A two-helix minibinder against phenylphosphate carboxylase subunit delta

Our target was the delta subunit of phenylphosphate carboxylase from a Phycisphaerae bacterium, possibly just one domain of it.

Here is the target sequence: MDHDTAARIRLLCLDVDGVMTDGRLQLDADGREAKSFHIHDGLGIKLWQATGRQVAVITGRSSKPVRDRCQELGITLLADGQEKKWPAWNNILAKAGVSAEASAMIGDDLPDLPLIQAAGVGIAVANAVPEVKDMADLVTTRAGGDGAIREAIQLILTQTGEWKSLVQSFTSDLAEVPQS

And here is the starting binder, 68 residues long: SDEELAELEEFFEHNYSNYQEQMAEARAKIGEASGEERERYERRLEVLIKKFERLLAFVASIRAALRQ

Structure prediction before any mutation:
């Protein structure tokens, strides 16, 4: 077994519904869909990317909120409207220039199973269906849309020793002010 | 930090419980089954044990990182 598998992760792959969101559909009277994203996940993703690592989003749905959120977070590897996630995921790996072993997949539902099985680290969110939790290497304590992505990122970057210095960079800005 | 260690231990306990339940179920099925069904659960248990060992190494690595 490769003891440093988590340390080799260069690409974090995310589902949207049930991972970036809580999995609920919010439809108004006109049938327009809204999505709620957690801000702690957003900062986590930015910190992940600050280490030179990449994020990809793979979803069976296509929607403006998802495209706008990806643009806001600087995620260029977006595969939306995908009937089958396996081919889309292999295209993402090729575009990112990474192997399956250098990727992590965070998922919640049955379409994520092939990706979770094949990724270097398979991660289920707390709200994932039992089959996904059984296949995954790790299950988060937080649910999708409730900080699960932030939790996974923090665990990986703590293992690599990078999390501490990322946190310190926020207090380094404060330390630029002369202190007694 | 103590807070970071507490969060890690919650994560570990959660995943530890999940693996213990799955391994216990697989062992029970092995005791009940024969032939191909038994072999299927034996392979399942072997996979679970390897995944559990990965979890232990991962958590140990994070504990070490948090105490430096």
């Amino acid at each position: 077994m490769d003891h440093d598998t988590a340390a080799r992760i260069r690409l974090l792959c995310l589902d949207v519904d049930g991972v970036m969101t809580d999995g609920r559909l919010q439809l108004d009277a006109d049938g327009r869909e809204a999505k709620s994203f957690h801000i702690h996940d957003g900062l986590g993703i930015k910190l992940w990317q600050a280490t030179g690592r990449q994020v990809a989003v793979i979803t069976g749905r296509s929607s403006k909120p998802v495209r706008d959120r990806c643009q806001e977070l600087g995620i260029t590897l977006l595969a939306d409207g995908q009937e089958k996630k396996w081919p889309a995921w292999n295209n993402i790996l090729a575009k990112a220039g990474v192997s399956a072993e250098a990727s992590a997949m965070i998922g919640d539902d049955l379409p994520d199973l092939p990706l979770i099985q094949a990724a270097g680290v398979g991660i289920a969110v707390a709200n994932a269906v039992p089959e996904v939790k059984d296949m995954a290497d790790l299950v988060t304590t937080r649910a999708g849309g409730d900080g699960a992505i932030r939790e996974a990122i923090q665990l990986i970057l703590t293992q690599t020793g990078e999390w501490k210095s990322l946190v310190q960079s926020f207090t380094s800005d404060l330390a630029e002010v002369p202190q007694s | 930090s103590d807070e970071e260690l507490a969060e890690l231990e919650e994560f570990f306990e959660h995943n530890y419980s999940n693996y213990q339940e799955q391994m216990a179920e697989a062992r029970a099925k092995i005791g009940e089954a024969s032939g191909e069904e038994r072999e299927r659960y034996e392979r399942r248990l072997e996979v679970l044990i390897k995944k559990f060992e990965r979890l232990l190494a991962f958590v140990a690595s994070i504990r070490a990182a948090l105490r430096q």

The site on the target took in helical residues K133 to M135, the loop running on through D137, L138 and V139 to T141, a helical face bearing L155, T158 and Q159, and the N-terminal M1. The binder laid both helices across it. All the complexes here were modeled, and every binding outcome is a prediction, with nothing measured. Each mutant was built on the current lead and compared with it, and the mutations always belong to the binder.

We begin with E21->R, whose predicted consequence for complex formation was a loss. E21, on the first helix, had no steady contact with the target, yet reversing its charge left the complex without a reliable pose. The contacts did not explain why.

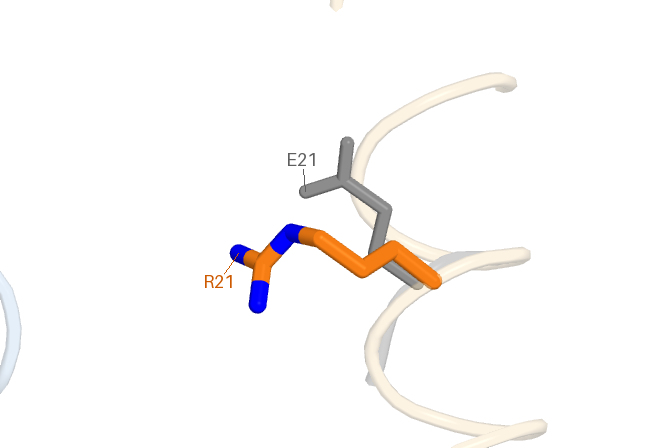
E21->R overlaid on the earlier pose, with the old side chain gray and the new one orange; target residues, blue in these close-ups, are too distant to appear here. Throughout, dashed lines are the polar contacts of just the one model drawn; the discussion ignores those that don't recur across predictions.

Next door came Q22->L, and the computed verdict was a loss. Q22 had rested against the target's D134, and with leucine the binder could not be placed with confidence. A polar amide may be a better neighbor for that carboxylate than a hydrocarbon.

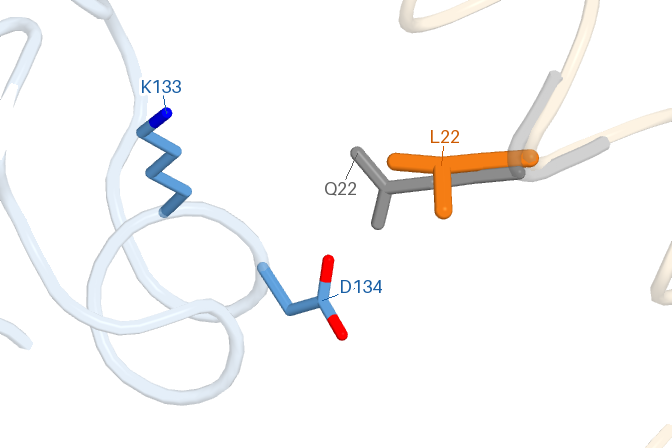
Q22->L overlaid on the earlier pose, beside target K133 and D134.

If E46->A was introduced, binding was predicted to suffer. E46 sat on the second helix with no lasting hold on the target, so its contacts gave no reason why the mutant's pose became uncertain.

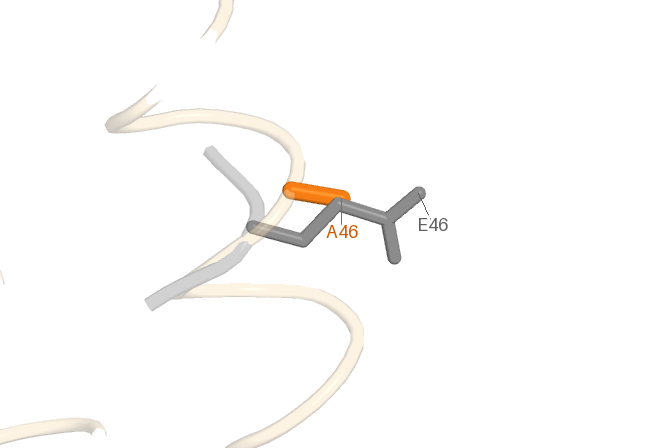
E46->A, with no target residue near enough to draw.

For H14->L, the modeled consequence was a loss. H14, on the first helix, had leaned on target V139 and T141, and the leucine mutant found no dependable pose. Leucine's shape may have fitted poorly against this loop.

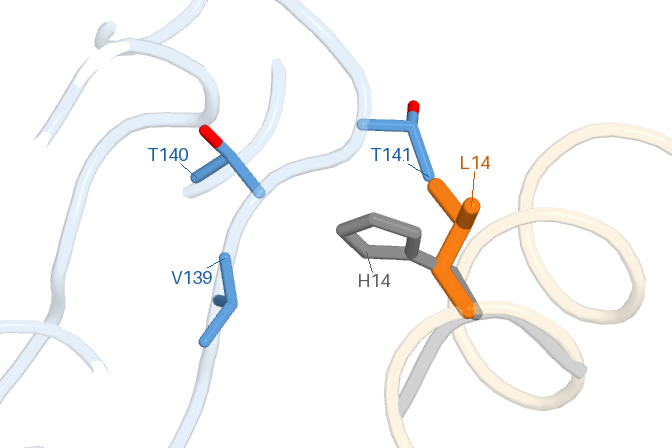
H14->L overlaid on the earlier pose, near target V139, T140 and T141.

Then came K50->Y, with a predicted verdict of weaker binding. This second-helix lysine had no persistent partner on the target, and the tyrosine mutant gave no trustworthy complex to explain the result. The starting design remained the current lead.

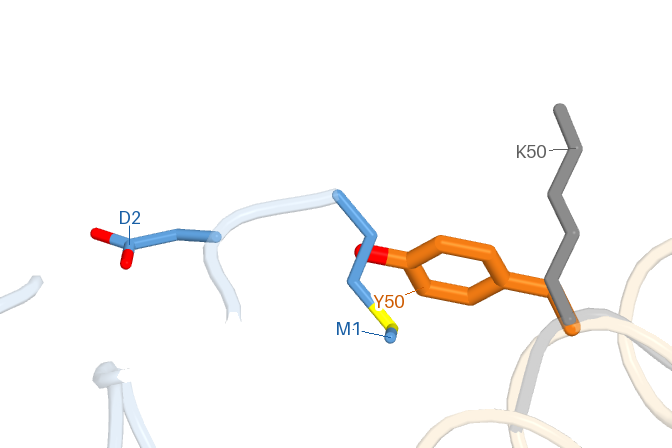
K50->Y overlaid on the earlier pose, near target M1 and D2.

With Y19->F introduced, predicted binding improved greatly. Y19, on the first helix, had hydrogen-bonded to the backbone of target D137. Phenylalanine, lacking the hydroxyl, only grazed that residue. Perhaps the bond had not repaid the cost of taking the hydroxyl out of water, or had held the helix awkwardly. This mutant became the current lead.

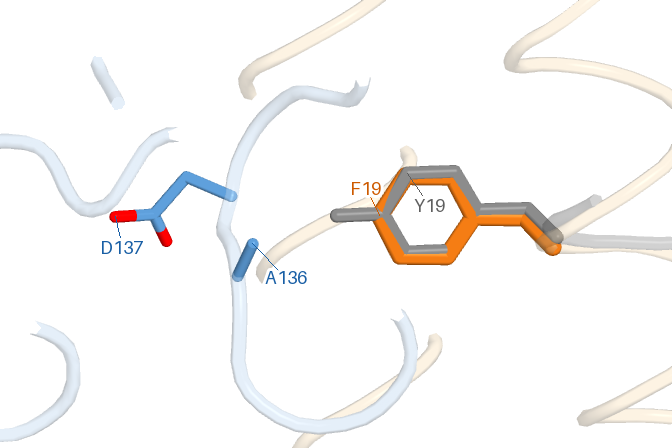
Y19->F beside target A136 and D137.

For Q22->R + K51->F + F58->L, the predicted consequence was a large loss, with no convincing pose. Q22 had touched target D134, and on the second helix K51 had hydrogen-bonded to the backbone of M135. F58 had lain among the target's M1, A6, L138, L155 and Q159. Removing a hydrogen-bond donor and shrinking a central ring could both be costly, but the mutant could not separate the three effects.

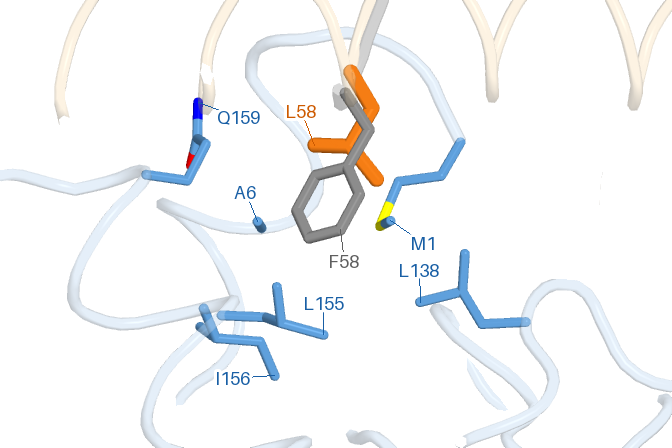
F58->L from this triple mutant, overlaid on the earlier pose among target M1, A6, L138, L155, I156 and Q159.

On F11->Q + R54->E + F58->L, the computed verdict was a large loss. F11, on the first helix, had shared target L138 and L155 with F58, while R54, on the second, had touched M1 and formed a salt bridge with D137. The mutant had no reliable pose. It plausibly suffered both from thinner hydrophobic cover and from an acid facing an acid.

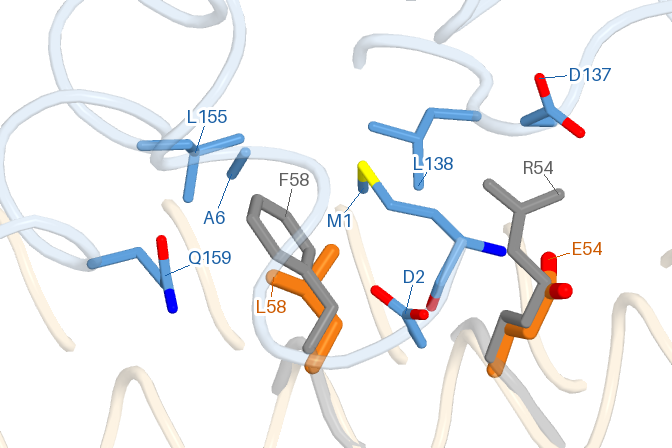
F58->L and R54->E overlaid on the earlier pose, with target M1, D2, A6, D137, L138, L155 and Q159.

If A33->L was made, predicted binding fell sharply and the pose became doubtful. A33 lay in the loop between the binder's helices, with no steady target contact. A bulkier residue might have disturbed the turn, but the interface offered no explanation.

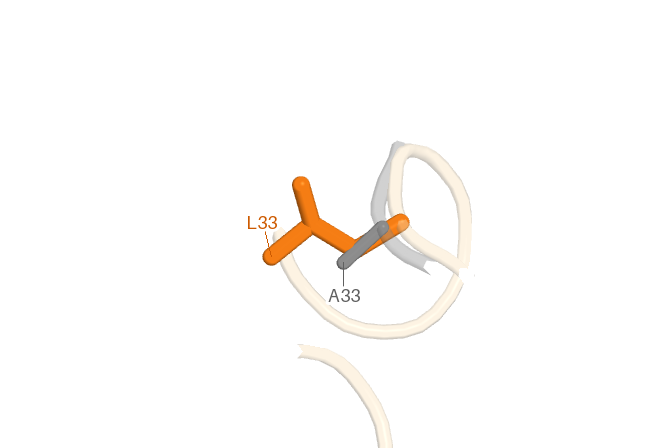
A33->L overlaid on the earlier pose, with no target residue within drawing range.

The modeled consequence of R54->D + S61->A + A65->P was a large loss, with no credible placement. All three lay on the second helix, where R54 had paired with target D137, S61 had hydrogen-bonded to Q159, and A65 had touched T158. Charge repulsion, the missing hydroxyl or a helix-breaking proline could each have contributed. The Y19->F design stayed the current lead.

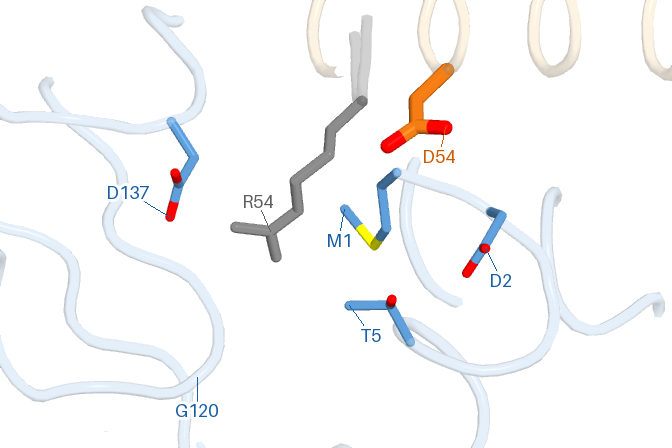
R54->D from this triple mutant, near target M1, D2, T5, G120 and D137.

For E10->A + F12->S + E21->R, all on the first helix, the predicted verdict was a gain. Position 10 brushed target T141 before and after, and position 12 had no steady contact either way. R21 now formed a salt bridge with target D134. The binder's F11 also reached T141 and F19 settled against D137, while F58 let go of M1. The salt bridge is an attractive explanation, but E21->R alone had hurt the starting design, so no single mutation can take the credit. All three were carried forward in the current lead.

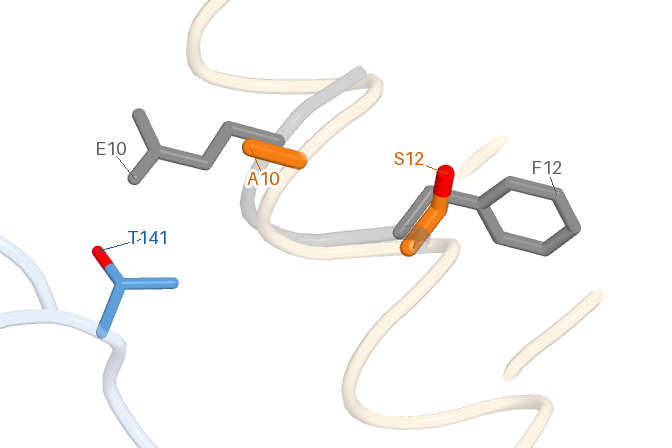
E10->A and F12->S from this triple mutant, with target T141.

When H14->V was introduced, binding was predicted to improve. Valine kept the contact that histidine had with target V139. Elsewhere, the binder's N18 gained a hydrogen bond to the backbone of K133, while F11 lost T141 and F58 lost A6. Since leucine had fared poorly here, though in an earlier design, hydrophobicity alone seemed insufficient. The shorter side chain may have let the helix sit more comfortably. This became the current lead.

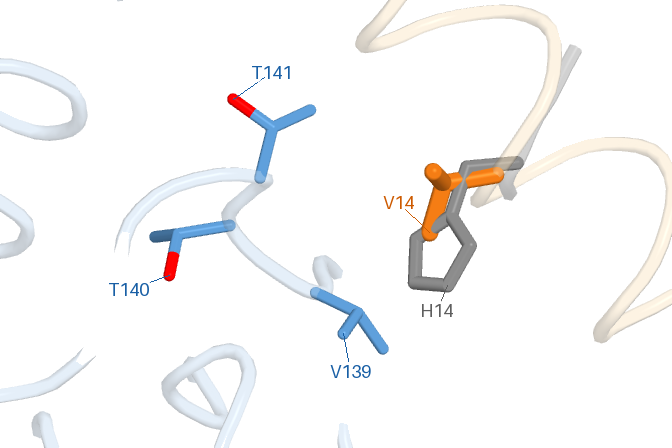
H14->V beside target V139, T140 and T141.

For F58->L on its own, the predicted consequence was a large loss. In the current lead, the ring touched target M1, L138, L155, I156 and Q159. Leucine kept M1, L138 and Q159 but no longer reached L155 or I156, suggesting that it was too small to fill this hollow. That may also have contributed to the losses in the triple mutants containing it.

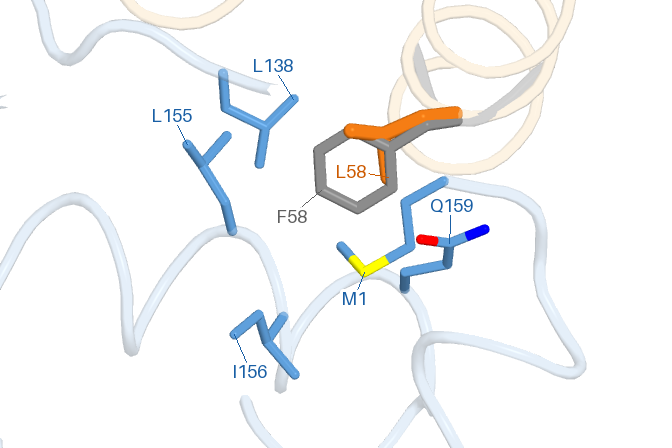
F58->L among target M1, L138, L155, I156 and Q159.

The computed verdict on F11->D was a large loss. F11 had covered target L138 and L155, and with aspartate no dependable pose emerged. A short, charged side chain is probably a poor match for those leucines, in keeping with the loss in the mutant that carried glutamine here.

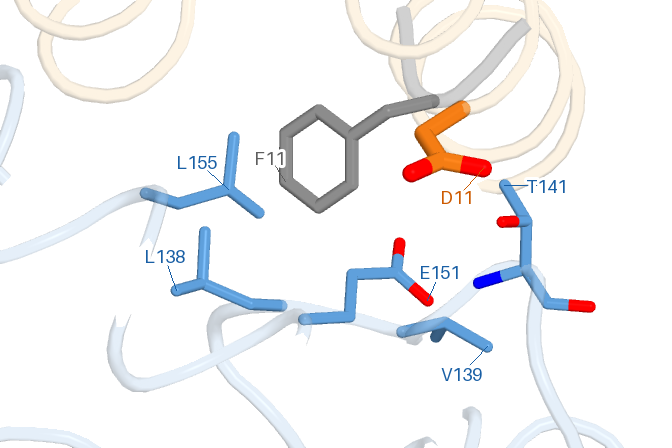
F11->D overlaid on the earlier pose, with target L138, V139, T141, E151 and L155.

If L8->E was introduced, predicted binding was impaired. L8, early in the first helix, had only skimmed target L155, and glutamate made no steady contact. Target T158 also traded the binder's I62 for A65. Even the rim of this hydrophobic patch seemed to prefer a nonpolar neighbor, and the mutation was not kept.

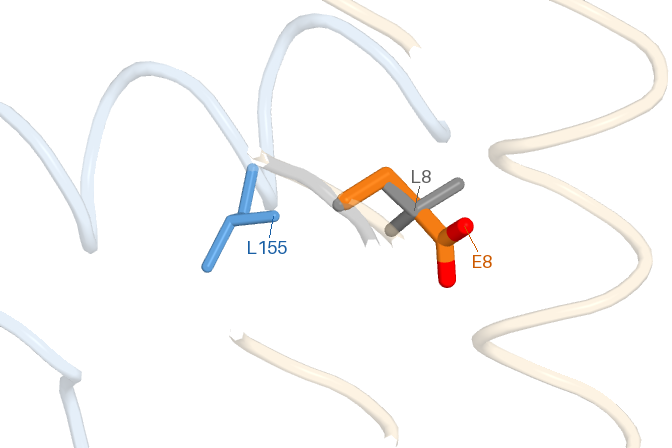
L8->E near target L155.

The best design overall therefore carried E10->A + F12->S + H14->V + Y19->F + E21->R. It was predicted to bind far better than the start, with a confidently modeled interface.

Here is its sequence: SDEELAELEAFSEVNYSNFQRQMAEARAKIGEASGEERERYERRLEVLIKKFERLLAFVASIRAALRQ

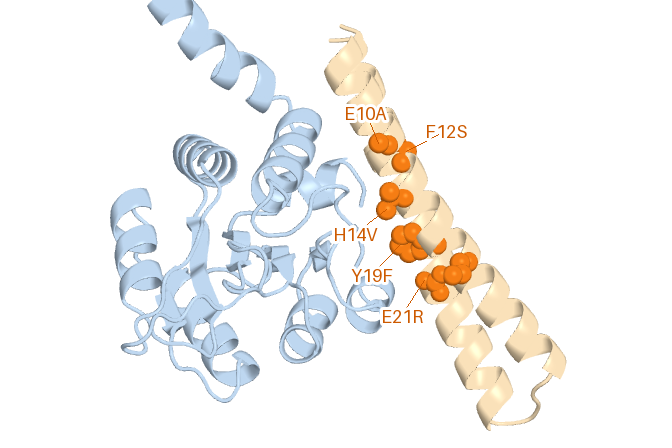
The whole final complex, with the target pale blue, the binder pale orange and the side chains that differ from the start as orange spheres.

So what does this target want? The predictions favor large aromatic side chains at binder positions 11 and 58, over target L138 and L155, with nonpolar L8 at the rim. I62 and L66 extended that surface to T158, though neither was tested. Along the target's loop, the predictions favor compact valine at 14 against V139, and phenylalanine over tyrosine at 19 against D137.

Polar contacts surrounded this core in the final model. The binder's N15, N18 and K51 hydrogen-bonded to the target backbone at V139, K133 and M135, respectively. R21 and Q22 met D134, K51 paired with D137, and R54 lay against M1. Support for R21, K51 and R54 came only from combined mutations, and R21 helped only in company, if at all.

The predictions argue against shrinking F58, putting an acid at 8 or 11, using leucine at 14 or 22, and, less certainly, placing an acid at 54 or proline at 65. They also favor leaving A33, E46 and K50 alone, since mutating each was costly even though none held steadily to the target.